# Nanobody swaps against a DUF6566 domain

The starting design was a 124-residue nanobody with no reliably predicted position on its target, a DUF6566 domain-containing protein from Burkholderiaceae. Every structure and outcome here was computed, and none was measured.

Target sequence: MKTIRYRGYDIQPDCPYFDDIRRWGVRCLIRRSGHDGPQPEPATSQEFFGTEQEAIAAGIECARAMIDGHLDRGTGALVNLERF

Starting nanobody: QVQLVESGGGLVQTGDSLRLSCAASGRTISEYTMGWFRQAPGKERELVAAIYRDEGYIYYADFAKGRFTISRDNAKNMLYLRMSSLKPEDTAVYYCAASREGLGKPSLSNKVYWGQGTQVTVSS

Co-folded model of the target and the binder:
């Protein structure tokens, strides 16, 4: 899956498929751009979609919102990426 | 191997609420995707709700959305289904299920463990 760069972070879509319900879950992995550092931080939502493409789009929006919250308001789990 | 025992079923009236419990033993439920299924007479068993092992994703069937809540208590090794606004079409035997991979693909390498079920009957 293609990595998206956003405000100094890399967003990697990583949507799981649930074959019992035939749905895609929403998840992206966030890393600081250019760092070989710690475990990435997940951006998730409780929504399910019928196609991978829909889930990826939702995941990117979720990840961008998480990055914006961190940079603009100092909120969220992305502080964990700042120590490396 | 995990053992599952359901409880909390019974006879209730339309509009009532009821909480089903599933006591697990042998293994901790945090290691499994857990779910509730139901089966009405003459119908196929159907998924009601699931909590997936990784990331804690929660799925509800359309008929359950807004009326049913699945939850787990890892310390007590319990799975719950709170059902509200019950309707006669919710009448069924309700089953607790556990799997390490997924609830829809039983196989030699992916066993789904089932409880014996608890009857829920909703009268008019």
């Amino acid at each position: 899956m293609k990595t998206i760069r956003y405000r100094g972070y890399d967003i990697q879509p990583d949507c799981p498929y649930f074959d019992d319900i035939r749905r895609w879950g929403v998840r992206c992995l966030i890393r600081r751009s250019g760092h070989d550092g710690p475990q990435p931080e997940p951006a998730t939502s409780q929504e399910f979609f019928g196609t991978e493409q829909e889930a990826i789009a939702a995941g990117i929006e979720c990840a961008r919102a998480m990055i914006d919250g961190h940079l603009d308001r100092g909120t969220g789990a992305l502080v964990n990426l700042e120590r490396f | 191997q995990v053992q599952l025992v359901e409880s909390g079923g019974g006879l209730v009236q339309t509009g009532d609420s009821l909480r089903l419990s599933c006591a697990a033993s042998g293994r901790t439920i945090s290691e499994y995707t857990m779910g509730w299924f139901r089966q009405a007479p003459g119908k196929e068993r159907e998924l009601v709700a699931a909590i997936y092992r990784d990331e804690g994703y929660i799925y509800y069937a359309d008929f359950a959305k807004g009326r049913f809540t699945i939850s787990r208590d890892n310390a007590k090794n319990m799975l719950y289904l709170r059902m509200s606004s019950l309707k006669p079409e919710d009448t069924a035997v309700y089953y607790c299920a556990a799997s390490r991979e997924g609830l829809g693909k039983p196989s030699l390498s992916n066993k789904v463990y089932w409880g014996q079920g608890t009857q829920v009957t909703v009268s008019s």

Numbering runs sequentially along each chain, not by an antibody scheme. All swaps were in the nanobody, each made on the best design so far, the incumbent, and compared with it.

## Trial 1: glutamine in place of Gly56, lysine in place of Gly104

This pair was predicted to be harmful. It put long polar side chains into CDR2 and CDR3 where there had been none, and the nanobody still found no settled pose.

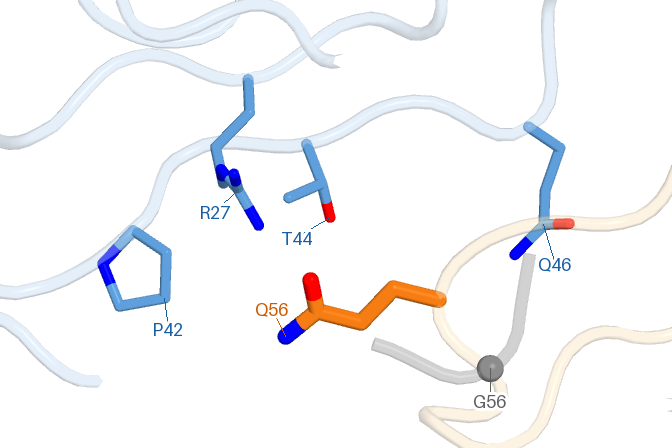
Glutamine in place of Gly56 near target Arg27 and Gln46, with old side chains gray, new ones orange and target residues blue. Only one of the repeated predictions is pictured each time, with dashes for its possible hydrogen bonds; some don't hold up in repeat predictions, and the text doesn't count them.

## Trial 2: glutamine in place of Tyr52, tyrosine in place of Gly56

The variant was expected to be a weaker binder. CDR2 lost one ring and gained another, but its placement stayed too uncertain for contacts to explain why.

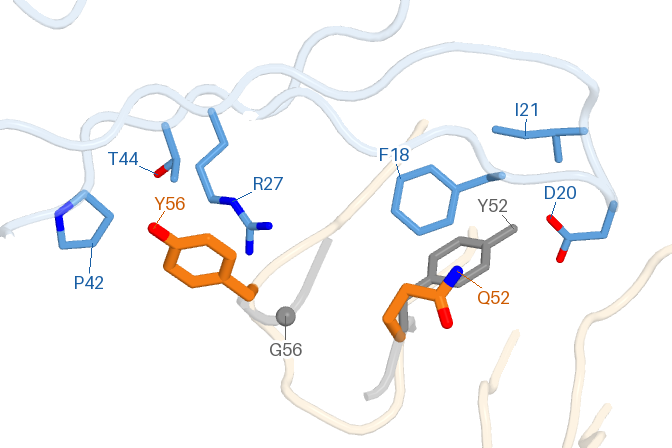
Glutamine in place of Tyr52 and tyrosine in place of Gly56, with target Phe18, Asp20 and Arg27.

## Trial 3: phenylalanine in place of Tyr52, tyrosine in place of Leu103

Together these swaps were predicted to be harmful. Removing a CDR2 hydroxyl while adding a CDR3 ring produced no dependable interface.

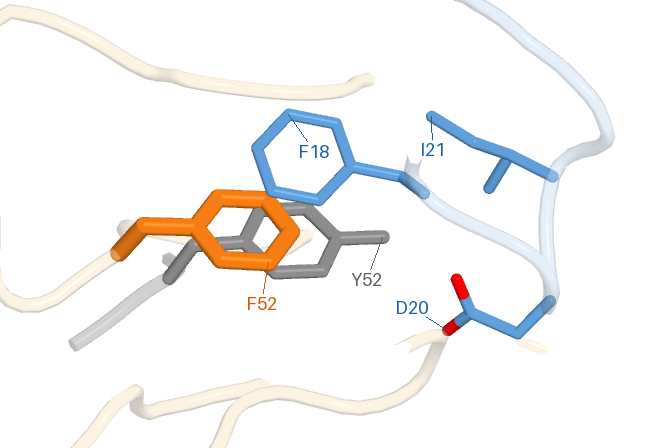
Phenylalanine in place of Tyr52, with target Phe18, Asp20 and Ile21.

## Trial 4: histidine in place of Tyr59

A weaker binder was expected from this swap. The smaller, more polar ring in CDR2 left the pose unresolved.

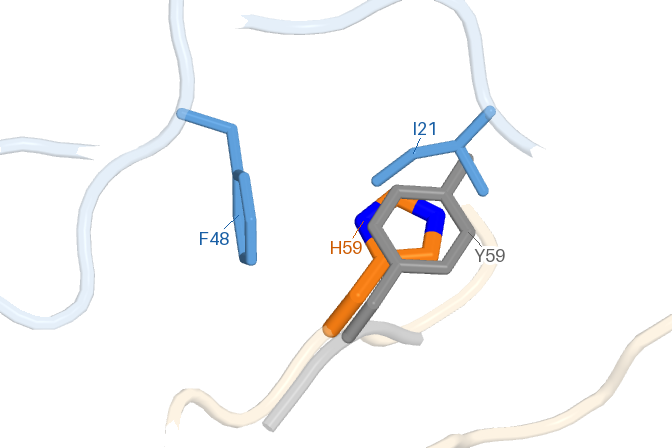
Histidine in place of Tyr59, with target Ile21 and Phe48.

## Trial 5: phenylalanine in place of Tyr59

This swap was predicted to be harmless, though no real gain. A pose did emerge, with Phe59 against target Ile21 and Phe48, hydrophobic loop residues that plausibly suit phenylalanine better than histidine. The starting design remained the incumbent.

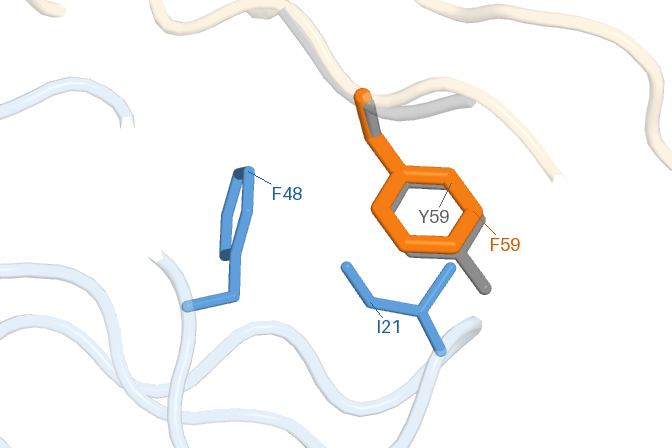
Phenylalanine in place of Tyr59, with target Ile21 and Phe48.

## Trial 6: valine in place of Tyr57, serine in place of Ile58

Shrinking these CDR2 neighbors was predicted to be harmful. Neither version had a trustworthy pose, so the cause was unclear.

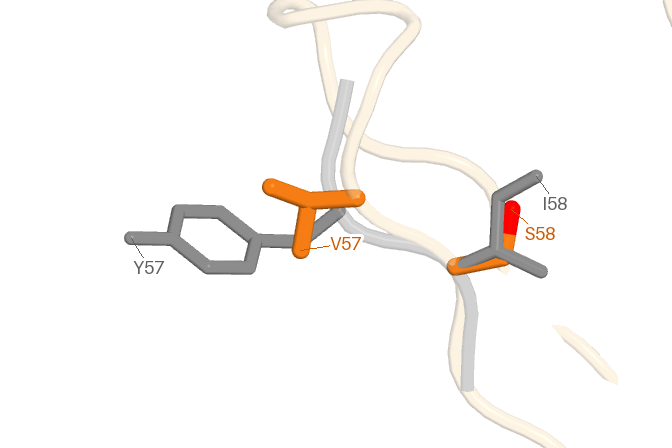
Valine in place of Tyr57 and serine in place of Ile58, with the old binder laid onto the new pose.

## Trial 7: histidine in place of Tyr52, lysine in place of Tyr59

The result was expected to be a weaker binder. Two CDR2 tyrosines gave way to more polar residues, and no clear placement appeared.

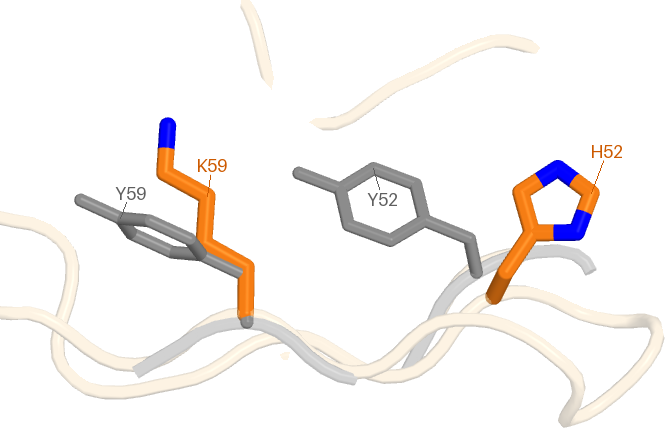
Histidine in place of Tyr52 and lysine in place of Tyr59, with the old binder laid onto the new pose.

## Trial 8: asparagine in place of Gly102, phenylalanine in place of Leu103

This CDR3 pair was predicted to be helpful, and the variant became the incumbent. The previously unplaced nanobody now settled against an acidic target loop. Asn102 hydrogen-bonded to target Asp19 and rested on target Asp20, while the backbone of Phe103 hydrogen-bonded to that same Asp20. Asparagine's amide is a natural donor for such a site, although this trial could not divide the credit.

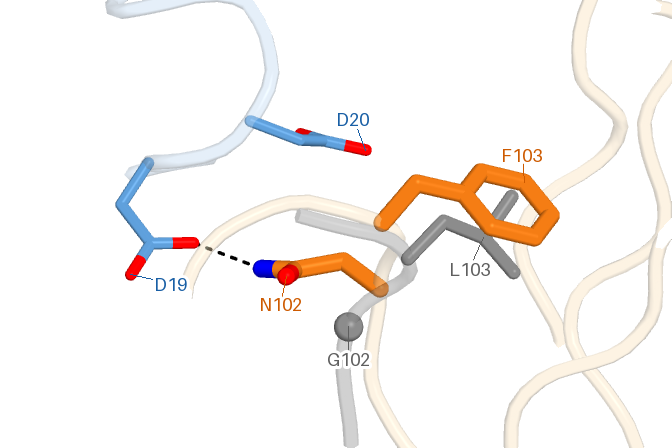
Asparagine in place of Gly102 and phenylalanine in place of Leu103, with target Asp19 and Asp20.

## Trial 9: tryptophan in place of Tyr52, valine in place of Tyr57

This variant was expected to be a much weaker binder. In the incumbent, Tyr52 lay against target Phe18 and Asp20 and hydrogen-bonded to the latter. Tyr57 covered target Pro16, Phe18 and Phe48 and hydrogen-bonded to the backbone of target Val26. After the swaps, no reliable pose remained. Tryptophan may have been too bulky, valine too short, or both.

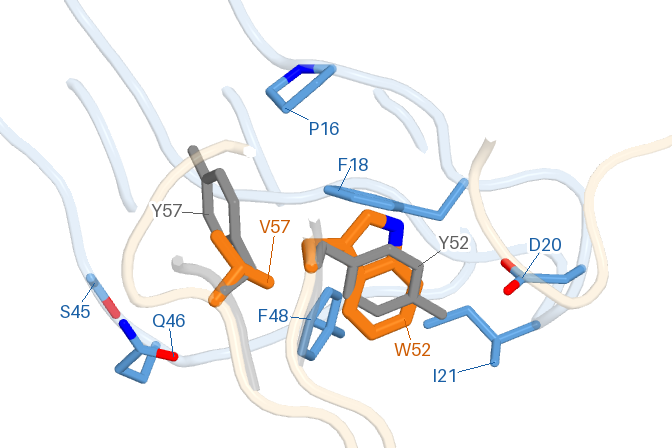
Tryptophan in place of Tyr52 and valine in place of Tyr57, laid onto the earlier pose near target Pro16, Phe18, Asp20 and Phe48.

## Trial 10: tyrosine in place of Glu55, phenylalanine in place of Tyr57

A stronger binder was expected, and both CDR2 swaps were carried forward. Glu55 had formed a salt bridge with Arg27, on a target strand, and Tyr55 packed against that arginine instead. Phe57 gave up the hydrogen bond to target Val26 but kept target Pro16, Phe18 and Phe48, adding close contact with target Gly25 and Val26. Broader packing may have outweighed the two lost polar interactions, though neither swap was tested alone.

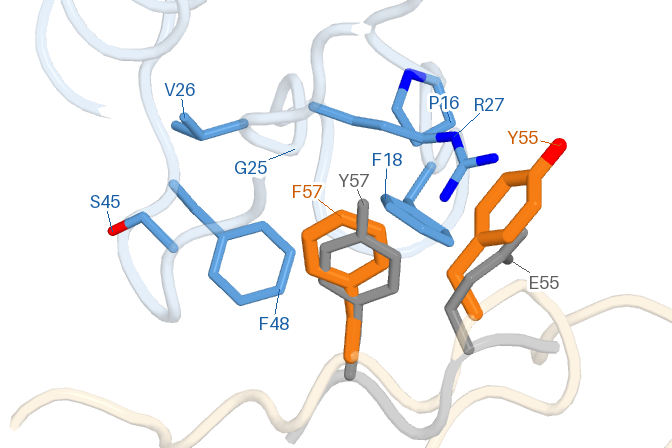
Tyrosine in place of Glu55 and phenylalanine in place of Tyr57, with target Pro16, Phe18, Val26, Arg27 and Phe48.

## Trial 11: phenylalanine in place of Asn102

The swap was predicted to be harmful. The ring touched target Phe18, Asp19 and Asp20, but could not reproduce asparagine's hydrogen bond to target Asp19. The neighboring Phe103 also stopped packing against target Asp20. Wider contact apparently did not repay these losses.

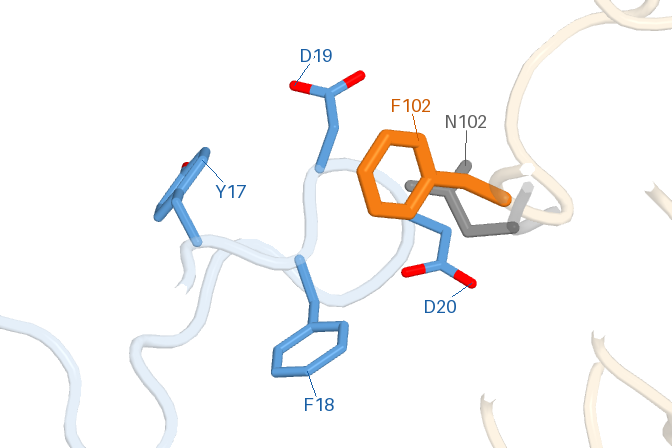
Phenylalanine in place of Asn102, with target Phe18, Asp19 and Asp20.

## Trial 12: leucine in place of Tyr52, methionine in place of Tyr59

This pair was predicted to be very harmful. Tyr52 had contacted target Phe18, Asp20 and Ile21, with a hydrogen bond to the aspartate, while Tyr59 lay on target Ile21 and Phe48. With both replaced, the pose became uncertain. Hydrophobicity alone seemingly could not substitute for the flat rings and that hydrogen bond.

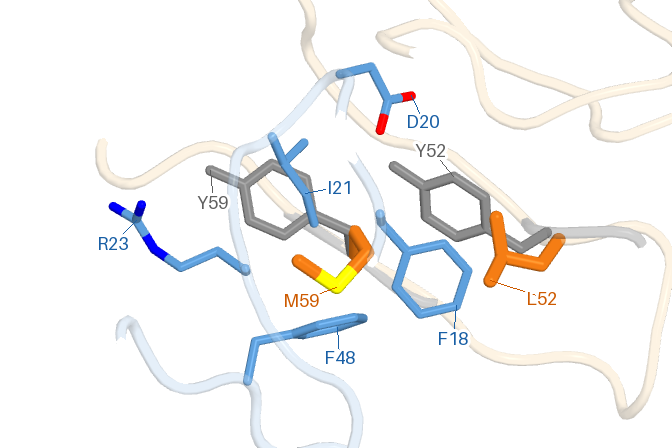
Leucine in place of Tyr52 and methionine in place of Tyr59, laid onto the earlier pose near target Phe18, Asp20, Ile21 and Phe48.

## Trial 13: glutamate in place of Gly56, glycine in place of Asn102

The variant was expected to be a weaker binder. Gly56 had only grazed target Gln46, and glutamate found no lasting partner. Gly102 lost the hydrogen bond to target Asp19 and merely brushed target Asp20, which was perhaps the greater cost.

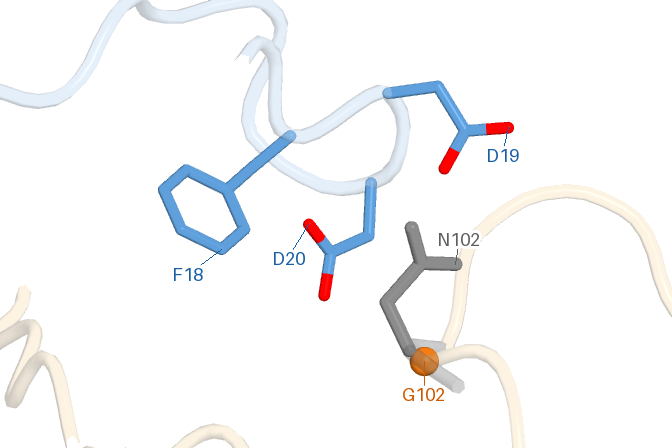
Glycine in place of Asn102, with target Phe18, Asp19 and Asp20.

## Trial 14: leucine in place of Tyr55, serine in place of Gly56

These swaps were predicted to be harmful. Leu55 still lay against target Arg27, and Ser56 skimmed target Gln46 as glycine had, so the contacts offered no explanation. A ring may suit arginine's flat, charged end better, or the loop may need glycine's flexibility.

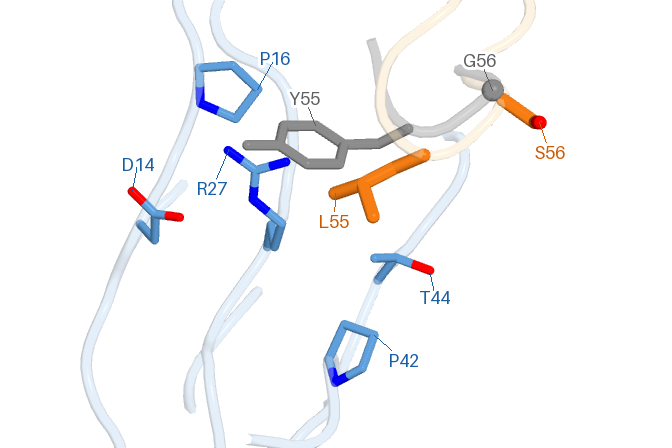
Leucine in place of Tyr55 and serine in place of Gly56, with target Asp14, Pro16 and Arg27.

## Trial 15: glutamate in place of Tyr55, glycine in place of Asn102

Restoring these two starting residues was expected to give a weaker binder. Glu55 did not recover its salt bridge or hold any steady contact, although Phe57 now reached target Arg27. Gly102 again lacked the hydrogen bond to target Asp19. Either loss could have contributed.

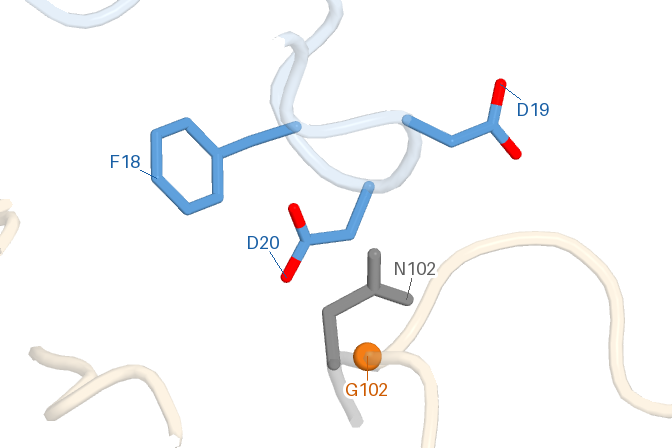
Glycine in place of Asn102, with target Phe18, Asp19 and Asp20.

## Trial 16: leucine in place of Phe103

This reversion was predicted to be harmful. Phe103 had both packed against target Asp20 and hydrogen-bonded to it through the backbone, whereas leucine hardly reached it. Since leucine has the same backbone atoms, the ring probably helped hold CDR3 in position.

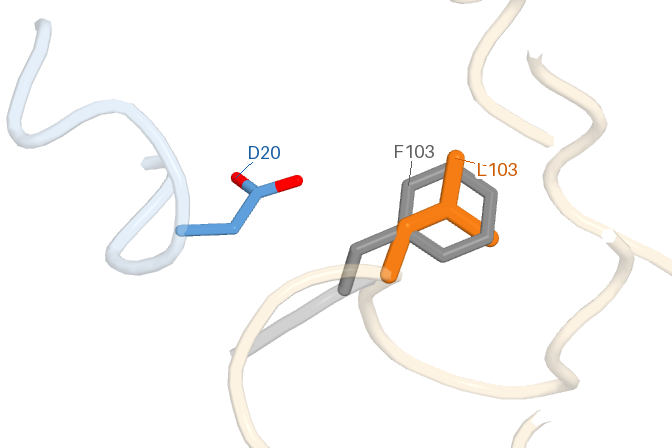
Leucine in place of Phe103, with target Asp20.

## Trial 17: leucine in place of Asn102

Leucine here was expected to make a weaker binder. Like phenylalanine, it touched target Phe18, Asp19 and Asp20 without the hydrogen bond to target Asp19. Because leucine is close to asparagine in size, the missing amide was a likelier cause than bulk.

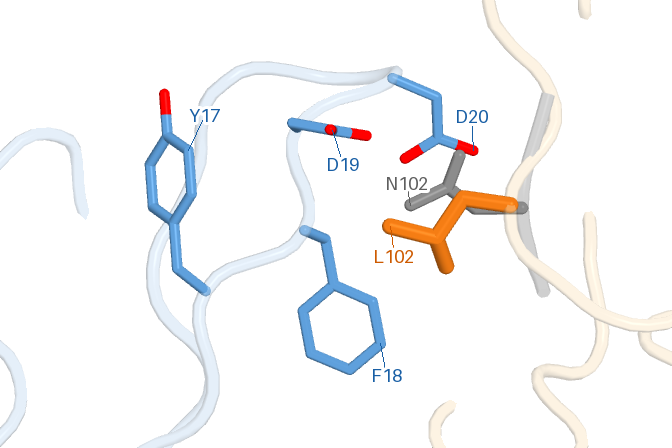
Leucine in place of Asn102, with target Phe18, Asp19 and Asp20.

## Trial 18: leucine in place of Asp54

This CDR2 swap was predicted to be helpful and was kept. Asp54 had made only glancing contact with target Phe18, while leucine packed against both that ring and target Pro16. These nonpolar loop residues presumably suited a hydrocarbon side chain better than a charged one.

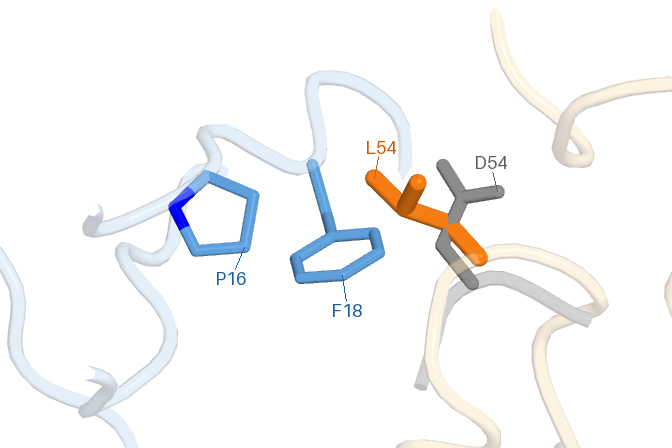
Leucine in place of Asp54, with target Pro16 and Phe18.

## The resulting design

The best design came from trial 18 and carried Leu54, Tyr55, Phe57, Asn102 and Phe103. It was expected to be a much stronger binder than the start, though its interface was predicted with only moderate confidence.

Final nanobody: QVQLVESGGGLVQTGDSLRLSCAASGRTISEYTMGWFRQAPGKERELVAAIYRLYGFIYYADFAKGRFTISRDNAKNMLYLRMSSLKPEDTAVYYCAASRENFGKPSLSNKVYWGQGTQVTVSS

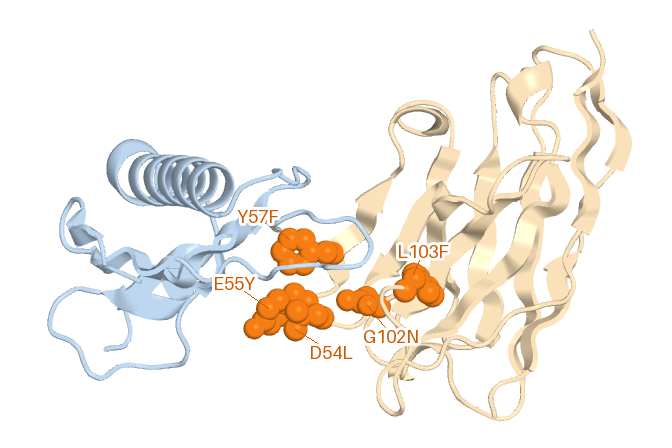
The final complex, with the target pale blue, the binder pale orange and side chains that differ from the start as orange spheres.

## What this target wants from a binder

The predictions favored hydrophobic and aromatic CDR2 residues over the target's nonpolar loop surface: Leu54 on target Pro16 and Phe18, Phe57 spanning those two and target Phe48, and tyrosine or phenylalanine at nanobody position 59 on target Ile21 and Phe48. Tyr55 supplied a ring against target Arg27.

At target Asp19 and Asp20, they favored hydrogen bonds from the nanobody's Asn102, Tyr52 and Phe103 backbone, with the Phe103 ring apparently supporting the fit.

In the nanobody, the predictions argued against hydrophobic residues at 102, leucine at 103, aspartate at 54 and histidine at 59. Every variant that replaced Tyr52 or Gly56, or put valine at 57, also fared worse, but each included a second swap, so those cautions were less certain.